Minibinder edits against a putative Oleidesulfovibrio anti-sigma factor

The starting design is a 64-residue minibinder that lays a helix and a strand against a putative anti-sigma regulatory factor, a serine/threonine protein kinase from Oleidesulfovibrio. All structures and binding effects here are predicted by computation, not measured.

Target sequence, possibly a single domain: MKQQPVKFTFCTRAEAQACRALVKGIVQVVSQWIVRQQLLDDLDLLLTEACANAVRHAYPPDSPGCVEIAVKLLPGKAVVCSISDWGEGFRQCPLDLQKPIPLCPPEAESGRGLYIISNLVDKFAILQKDNKNTLRVTINLAGR

Starting binder: MRDRDLDDRSIEEVEFDFDVDDDAETLIKRFLELVDDALDNGPDKDLKITVRSDDVRIEVEIEP

Predicted starting complex, target first:
């Protein structure tokens, strides 16, 4: 198990199959630093949902762009993930970045991904900077 | 005629040409081997390791 802080960047097309394969790979990379299976399972789920949001909402269906996932590993302290795209979807709703995530009924799916993510992480933020939309999440690792 | 910063800032890129789902697992395995080797041997220089296929790029940046 590695202990050095490190930052990785993963990039693929905003397409469901490509993102699924990438997320599996990311979890495999992170498993070299983090051995707790619950954390790895939570990461798998949150990245899957974050990528699904980018695939579904960031780009026109006939012109998909890229998804970038940066993972900063601070062993014993935190895992910080930034999931980014360069689409215009988030730019159309820049207001309400601190708005509570809506509770969705079991059959509603708009917002379900962000609701899932919000329950898996200790912090999250939506950022727009340099023509880039970023969902940043933090999972604290500091146990007692 | 040496650019003294460029010689010490070499970036090593390894590219793999894969085009199916199996590419991701193989790509990740090769990437981790390169990262592990770099962490053992290269703390004195900026190092960027890039592994890519048709649809995937993976990078790590290791600073001294």
């Amino acid at each position: 198990m590695k202990q050095q802080p490190v930052k990785f960047t993963f990039c693929t097309r905003a397409e469901a199959q490509a993102c699924r394969a990438l997320v599996k790979g990311i979890v495999q990379v992170v498993s070299q630093w983090i051995v707790r299976q619950q954390l790895l399972d939570d990461l798998d789920l949150l990245l899957t949902e974050a990528c699904a949001n980018a695939v579904r909402h960031a780009y026109p269906p006939d012109s998909p762009g890229c998804v970038e996932i940066a993972v900063k590993l601070l062993p014993g302290k935190a895992v910080v993930c930034s999931i980014s795209d360069w689409g215009e979807g988030f730019r159309q709703c820049p207001l309400d970045l601190q708005k509570p995530i809506p509770l969705c009924p079991p059959e509603a799916e708009s917002g379900r991904g962000l609701y899932i993510i919000s329950n898996l992480v200790d912090k999250f933020a939506i950022l727009q900077k340099d023509n880039k939309n970023t969902l940043r999440v933090t999972i604290n690792l500091a146990g007692r | 005629m040496r650019d003294r910063d460029l010689d010490d800032r070499s970036i090593e890129e390894v590219e793999f040409d894969f085009d199916v789902d199996d590419d991701a697992e193989t790509l990740i395995k090769r990437f981790l081997e390169l990262v592990d080797d770099a962490l053992d041997n290269g703390p004195d220089k900026d190092l960027k390791i890039t592994v890519r296929s048709d649809d995937v790029r993976i990078e790590v940046e290791i600073e001294p």

The binder's third strand pairs with a target strand through backbone hydrogen bonds, from R57 to target C11 and from E59 to target T9. Binder I58 rests on target F10, and binder V60 and F31 on target F8. From the binder's first helix, A24, I28 and L32 cover a target helix at A21, G25 and V29. Farther along, L39 meets target K2 and W33, and D36 forms a salt bridge with that same lysine. Each candidate edits the binder of the parent, meaning the best design so far.

The binding outlook for I58E is likely strongly negative. In the parent, this strand isoleucine lies against target F10, whereas the candidate has no reliable placement on the target. Burying a carboxylate beside an aromatic ring probably costs hydration with nothing to repay it.

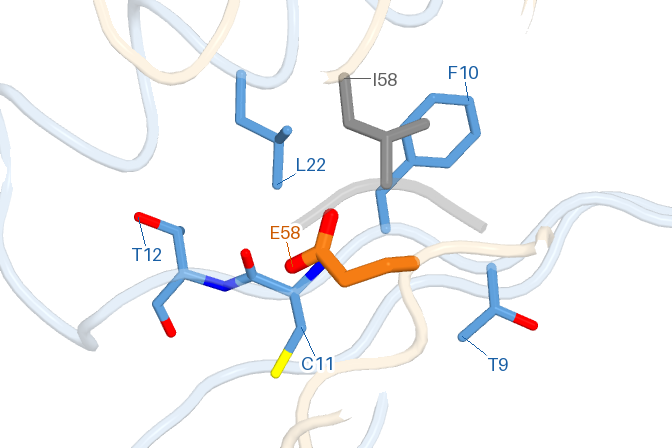
I58E near target F10, C11 and L22, with the candidate laid onto the parent's pose and the old side chain gray, the new one orange and target residues blue. Throughout, dashed lines are the polar contacts of just the one model drawn; only those that persist from model to model count as bonds in the text.

Introduced into the binder, E59F gives a predicted affinity that is severely compromised. E59 pairs with target T9, and the candidate finds no dependable binding position. Phenylalanine can make the same backbone bond, so the contacts leave the loss unexplained, though the bulky ring may fit poorly here.

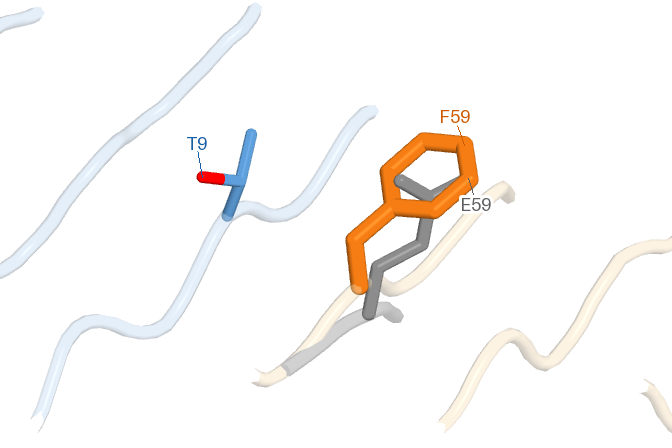
E59F beside target T9.

The binder with D21H, I28K, D36R and L39P should bind far less avidly than the parent. Its placement becomes uncertain. Loop residue D21 has no lasting contact to lose, but K28 brings charge to target F10, G25 and V29, R36 reverses the charge facing target K2, and proline may distort the helix by target W33. Any of these could contribute.

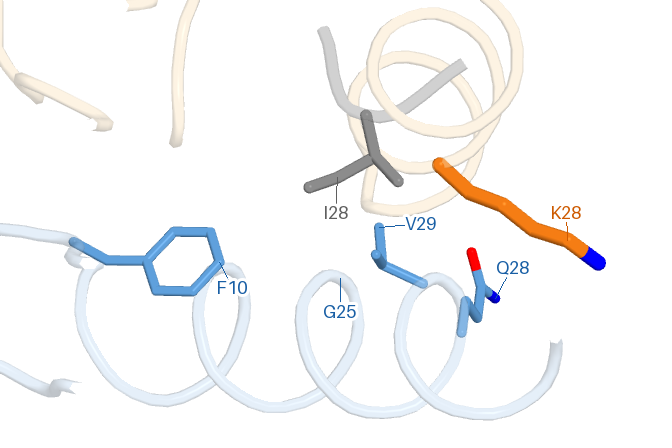
I28K with target F10, G25, Q28 and V29.

What is modeled next is A24V, and it appears to enhance binding greatly. The helix alanine touches only target A21, while valine also reaches L22. Its extra methyl groups plausibly fill spare hydrophobic space between the helices. This candidate becomes the parent.

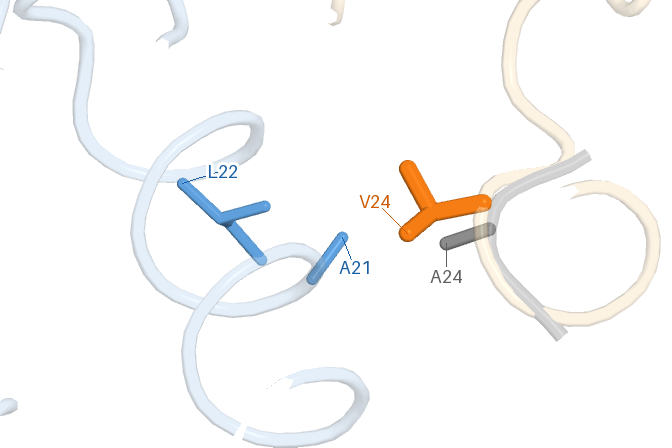
A24V with target A21 and L22.

For V24M, L32V, L39Y and E59F together, the binding outlook is likely very poor. The parent's helix contacts with target A21, L22, Q28, V29, Q32, K2 and W33 give way to an unresolved pose. E59F is already heavily penalized alone, so little can be concluded about the helix edits.

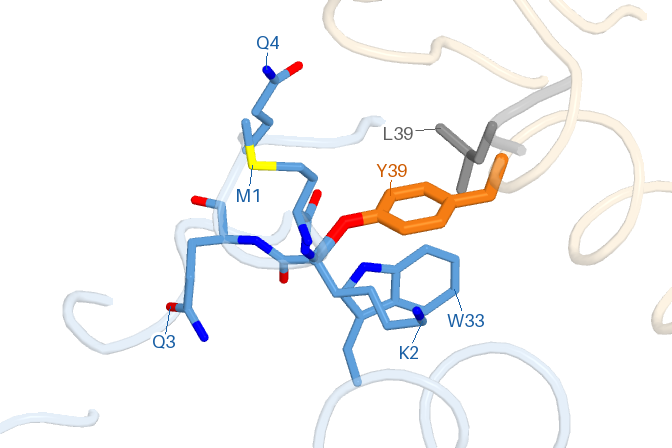
L39Y with target K2, Q4 and W33.

Introduced together, L32V, V56I, E59K and E61A give a predicted affinity that is sharply reduced. No clear pose emerges. The shorter V32 might fall short of target Q28, V29 and Q32. On the strand, V56 only grazes the target, while E59 and E61 pair with target T9 and K7, and replacing them removes negative charge near that lysine. No single edit can be blamed.

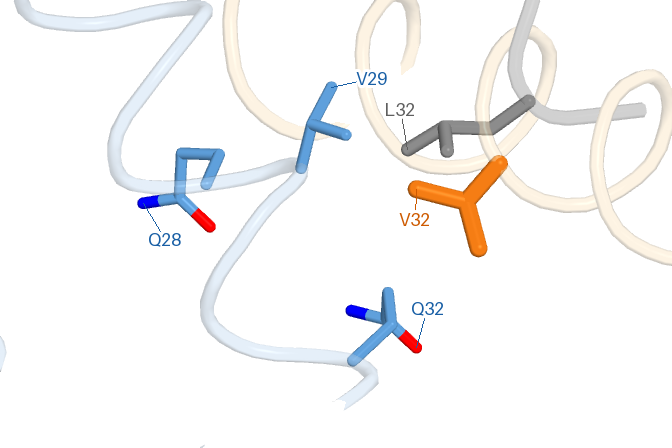
L32V with target Q28, V29 and Q32.

The binder with D54G should bind more avidly than the parent. Neither residue at this loop position keeps a target contact. Nearby, binder R57 gains packing against target C11, while binder D55 loses its backbone hydrogen bond to target T12. Glycine may let the turn relax and the strand settle. D54G joins A24V in the parent.

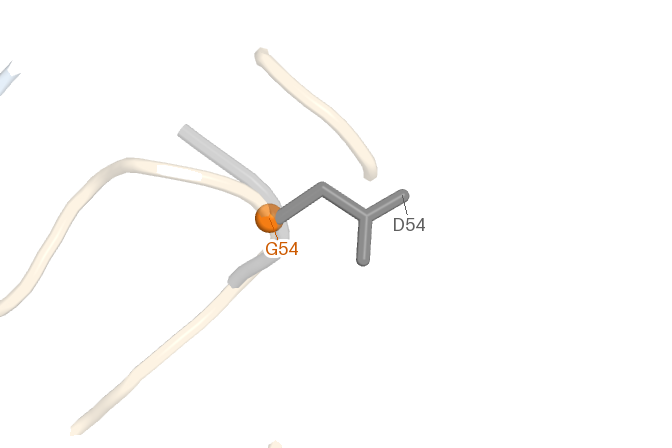
D54G, with no target residue close enough to draw.

Modeling V56I appears to leave binding unaffected. Both valine and isoleucine only brush target C11, T12 and L22. Both suit a strand, and the added carbon seems to find little to grip. The parent stays.

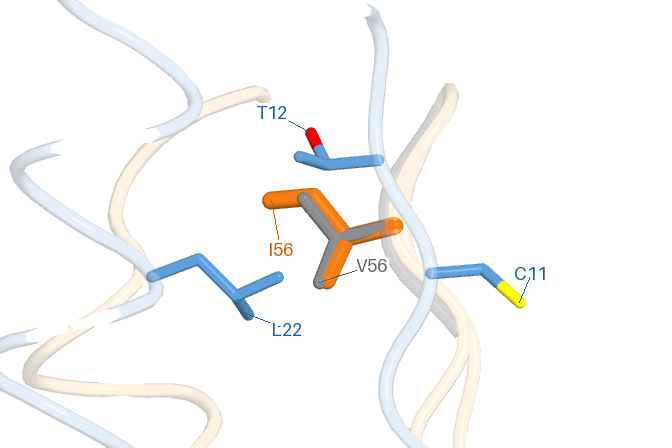
V56I with target C11, T12 and L22.

The binding outlook for I28L, V35A, D36E and V56I is likely strongly negative. L28 keeps target G25 and V29 but loses Q28, A35 gives up a light touch on target W33, and E36 does not hold the salt bridge to target K2. I56 slips from target L22, and binder L32 from target Q32. Since V56I is neutral alone, suspicion falls on the helix edits, although each resembles the residue it replaces.

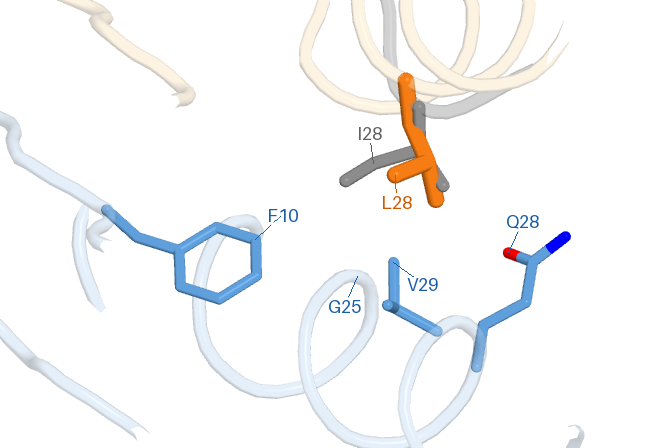
I28L with target F10, G25, Q28 and V29.

Introduced into the binder, E59I gives a predicted affinity that is conserved. Like glutamate, isoleucine both pairs with and leans on target T9. Binder F31 gains target V29, while binder R57 loses its packing on C11. The position evidently needs no charge, and a compact, branched side chain may suit it better than phenylalanine. The parent is unchanged.

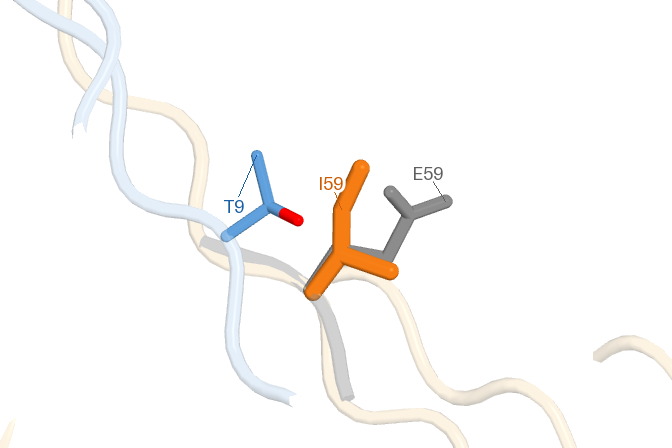
E59I beside target T9.

The binder with I28L, F31M, R57Q and E59K should bind less avidly than the parent. L28 trades target Q28 for F10, and M31 keeps F8 and adds V29. Q57 and K59 preserve the strand pairing but lose side-chain contact with target C11 and T9. The salt bridge from R57 to target E68 also goes, as does binder L39's contact with W33. Backbone pairing alone seems insufficient to offset these combined losses.

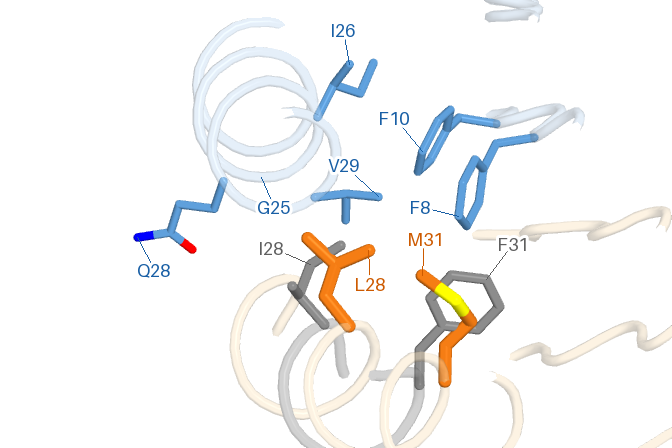
I28L and F31M with target F8, F10, G25 and V29.

The next model carries V60A, which appears to leave binding much as it is. Alanine still reaches target F8 from the strand, suggesting that a methyl group is enough against this ring. The parent keeps its valine.

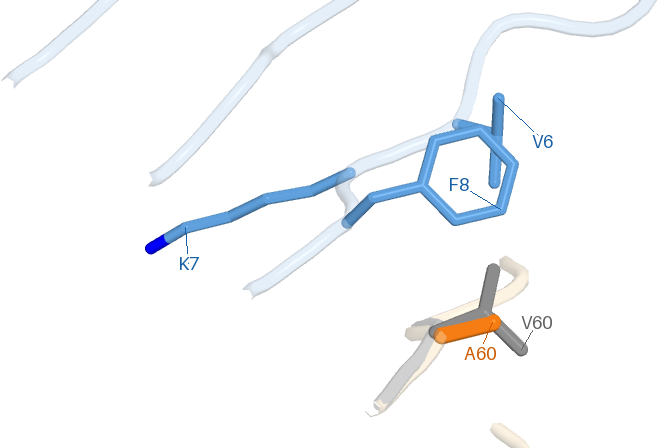
V60A with target V6, K7 and F8.

For P64T, the binding outlook is likely neutral. Neither proline nor threonine at the binder's last position holds on to the target. Binder F31 picks up target V29 without evident benefit, and the edit is not kept.

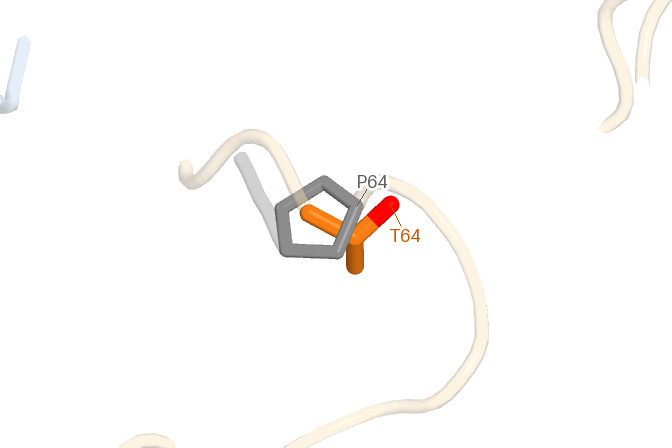
P64T, with no target residue within drawing range.

With L39M introduced, predicted affinity is maintained. Methionine lies against target K2 and W33 just as leucine does. A flexible nonpolar chain can presumably cover the same tryptophan ring and lysine stem. The parent retains L39.

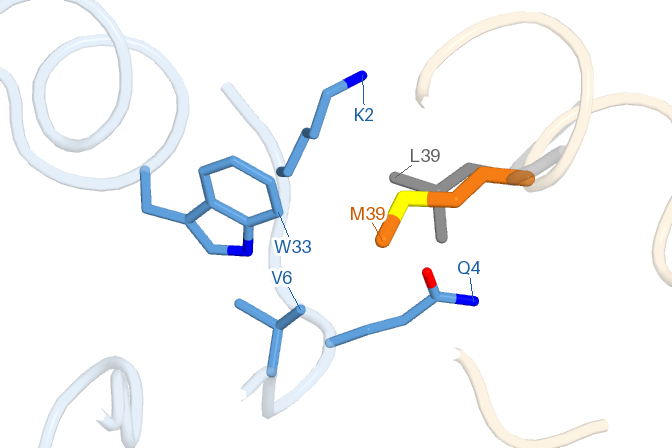
L39M with target K2, Q4, V6 and W33.

The binder with D37Q, E59I, V60A and E63P should bind more avidly than the parent. Helix position 37 stays clear of the target, and I59 and A60 retain target T9 and F8. P63 exchanges a backbone hydrogen bond to target Q4 for a glancing contact with P5, while binder F31 gains target V29 and binder E61 settles against target K7. E59I and V60A are each neutral alone, so the gain may come from the other edits or from the combination. All four pass into the parent.

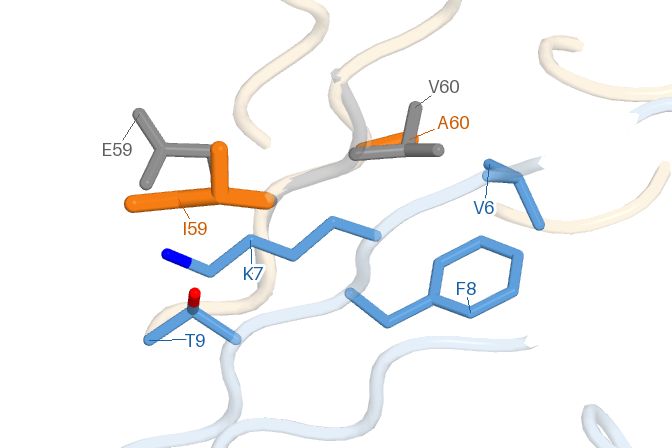
E59I and V60A with target V6, K7, F8 and T9.

Modeled again on this new parent, V56I appears to make no difference to binding. Isoleucine skims target C11, T12 and L22 as valine does, consistent with a position on the fringe of the interface. Valine stays.

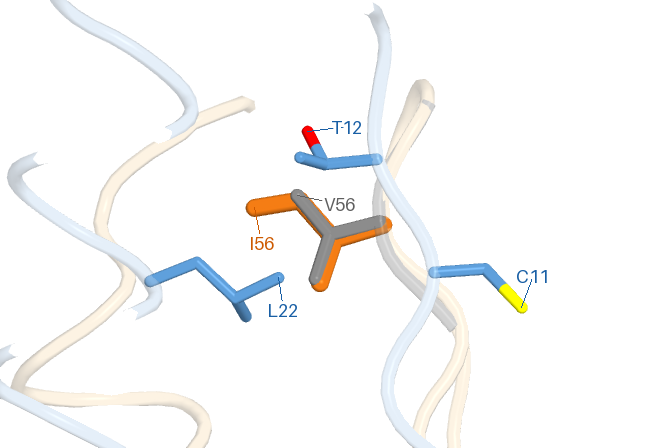
V56I near target C11, T12 and L22.

The binding outlook for L39K is likely very unfavorable. Leucine nestles against target K2, Q4 and W33, but lysine keeps only a faint contact with W33. The salt bridge from binder D36 to K2 disappears, along with binder I59's packing on T9. New contacts from binder I62 to W33 and from P63 to Q4 and V6 do not compensate. Given that methionine is tolerated, the likely trouble is positive charge on a nonpolar patch beside target K2.

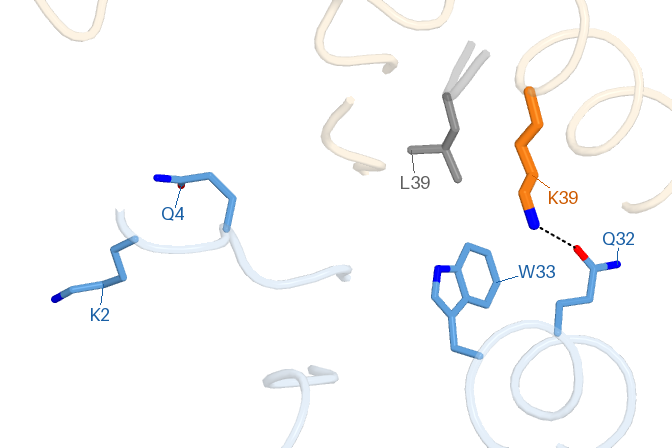
L39K with target K2, Q4, Q32 and W33.

Introducing E25Q gives a predicted affinity that is essentially unchanged. This helix position has no persistent target contact as glutamate or glutamine, so its charge probably matters little. The edit is not carried forward.

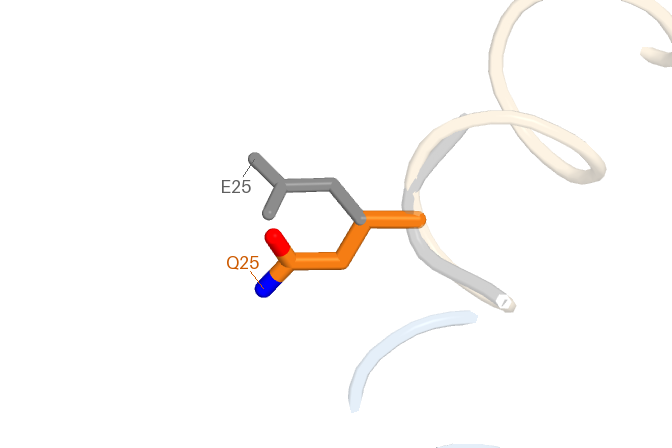
E25Q, with no target residue near enough to show.

The binder with D8K should bind about as avidly as the parent. This loop residue stays off the target with either charge, which likely explains why the reversal is tolerated. The parent stands.

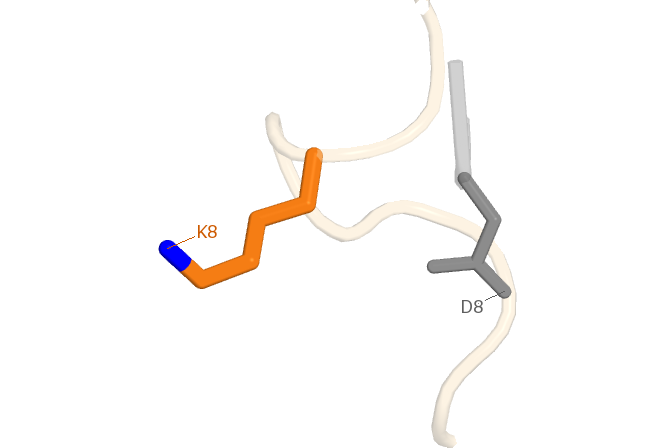
D8K, with the old binder laid onto the new pose and no target residue close enough to draw.

The best design carries A24V, D37Q, D54G, E59I, V60A and E63P. It is predicted to bind far better than the start, with a well-defined interface.

Final binder: MRDRDLDDRSIEEVEFDFDVDDDVETLIKRFLELVDQALDNGPDKDLKITVRSGDVRIIAEIPP

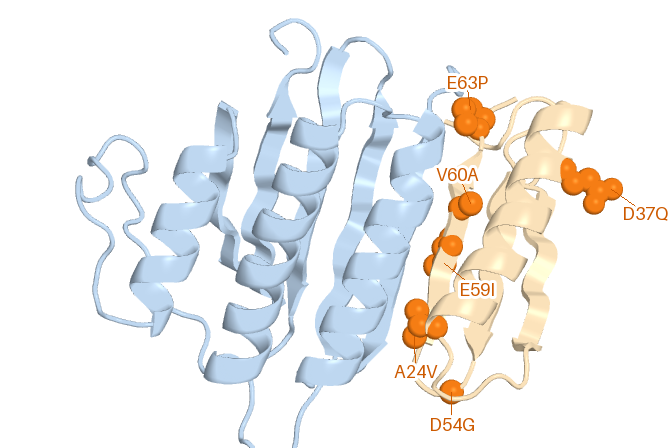
The final complex, with the target pale blue, the binder pale orange and side chains that differ from the start as orange spheres.

The predictions favor a binder that pairs a strand with target K7, T9 and C11 and covers the neighboring surface with nonpolar side chains. On that strand, they favor isoleucine at binder position 58 against target F10, valine or alanine at 60 against F8, and glutamate or isoleucine at 59, with a flexible glycine at 54 in the preceding loop. On the helix, valine is preferred to alanine at 24, by target A21, and leucine or methionine suits 39, by target W33. Binder I28, F31 and L32 surround target V29 and look worth keeping, although they are only ever edited in groups.

Acidic residues meet the target's positive charges at the edges, with binder D36 at target K2 and, in the final model, binder D22 and D55 at target R13. Binder positions 8, 25, 56 and 64 tolerate the edits tried. The clearest things to avoid, as modeled, are glutamate at 58, phenylalanine at 59 and lysine at 39.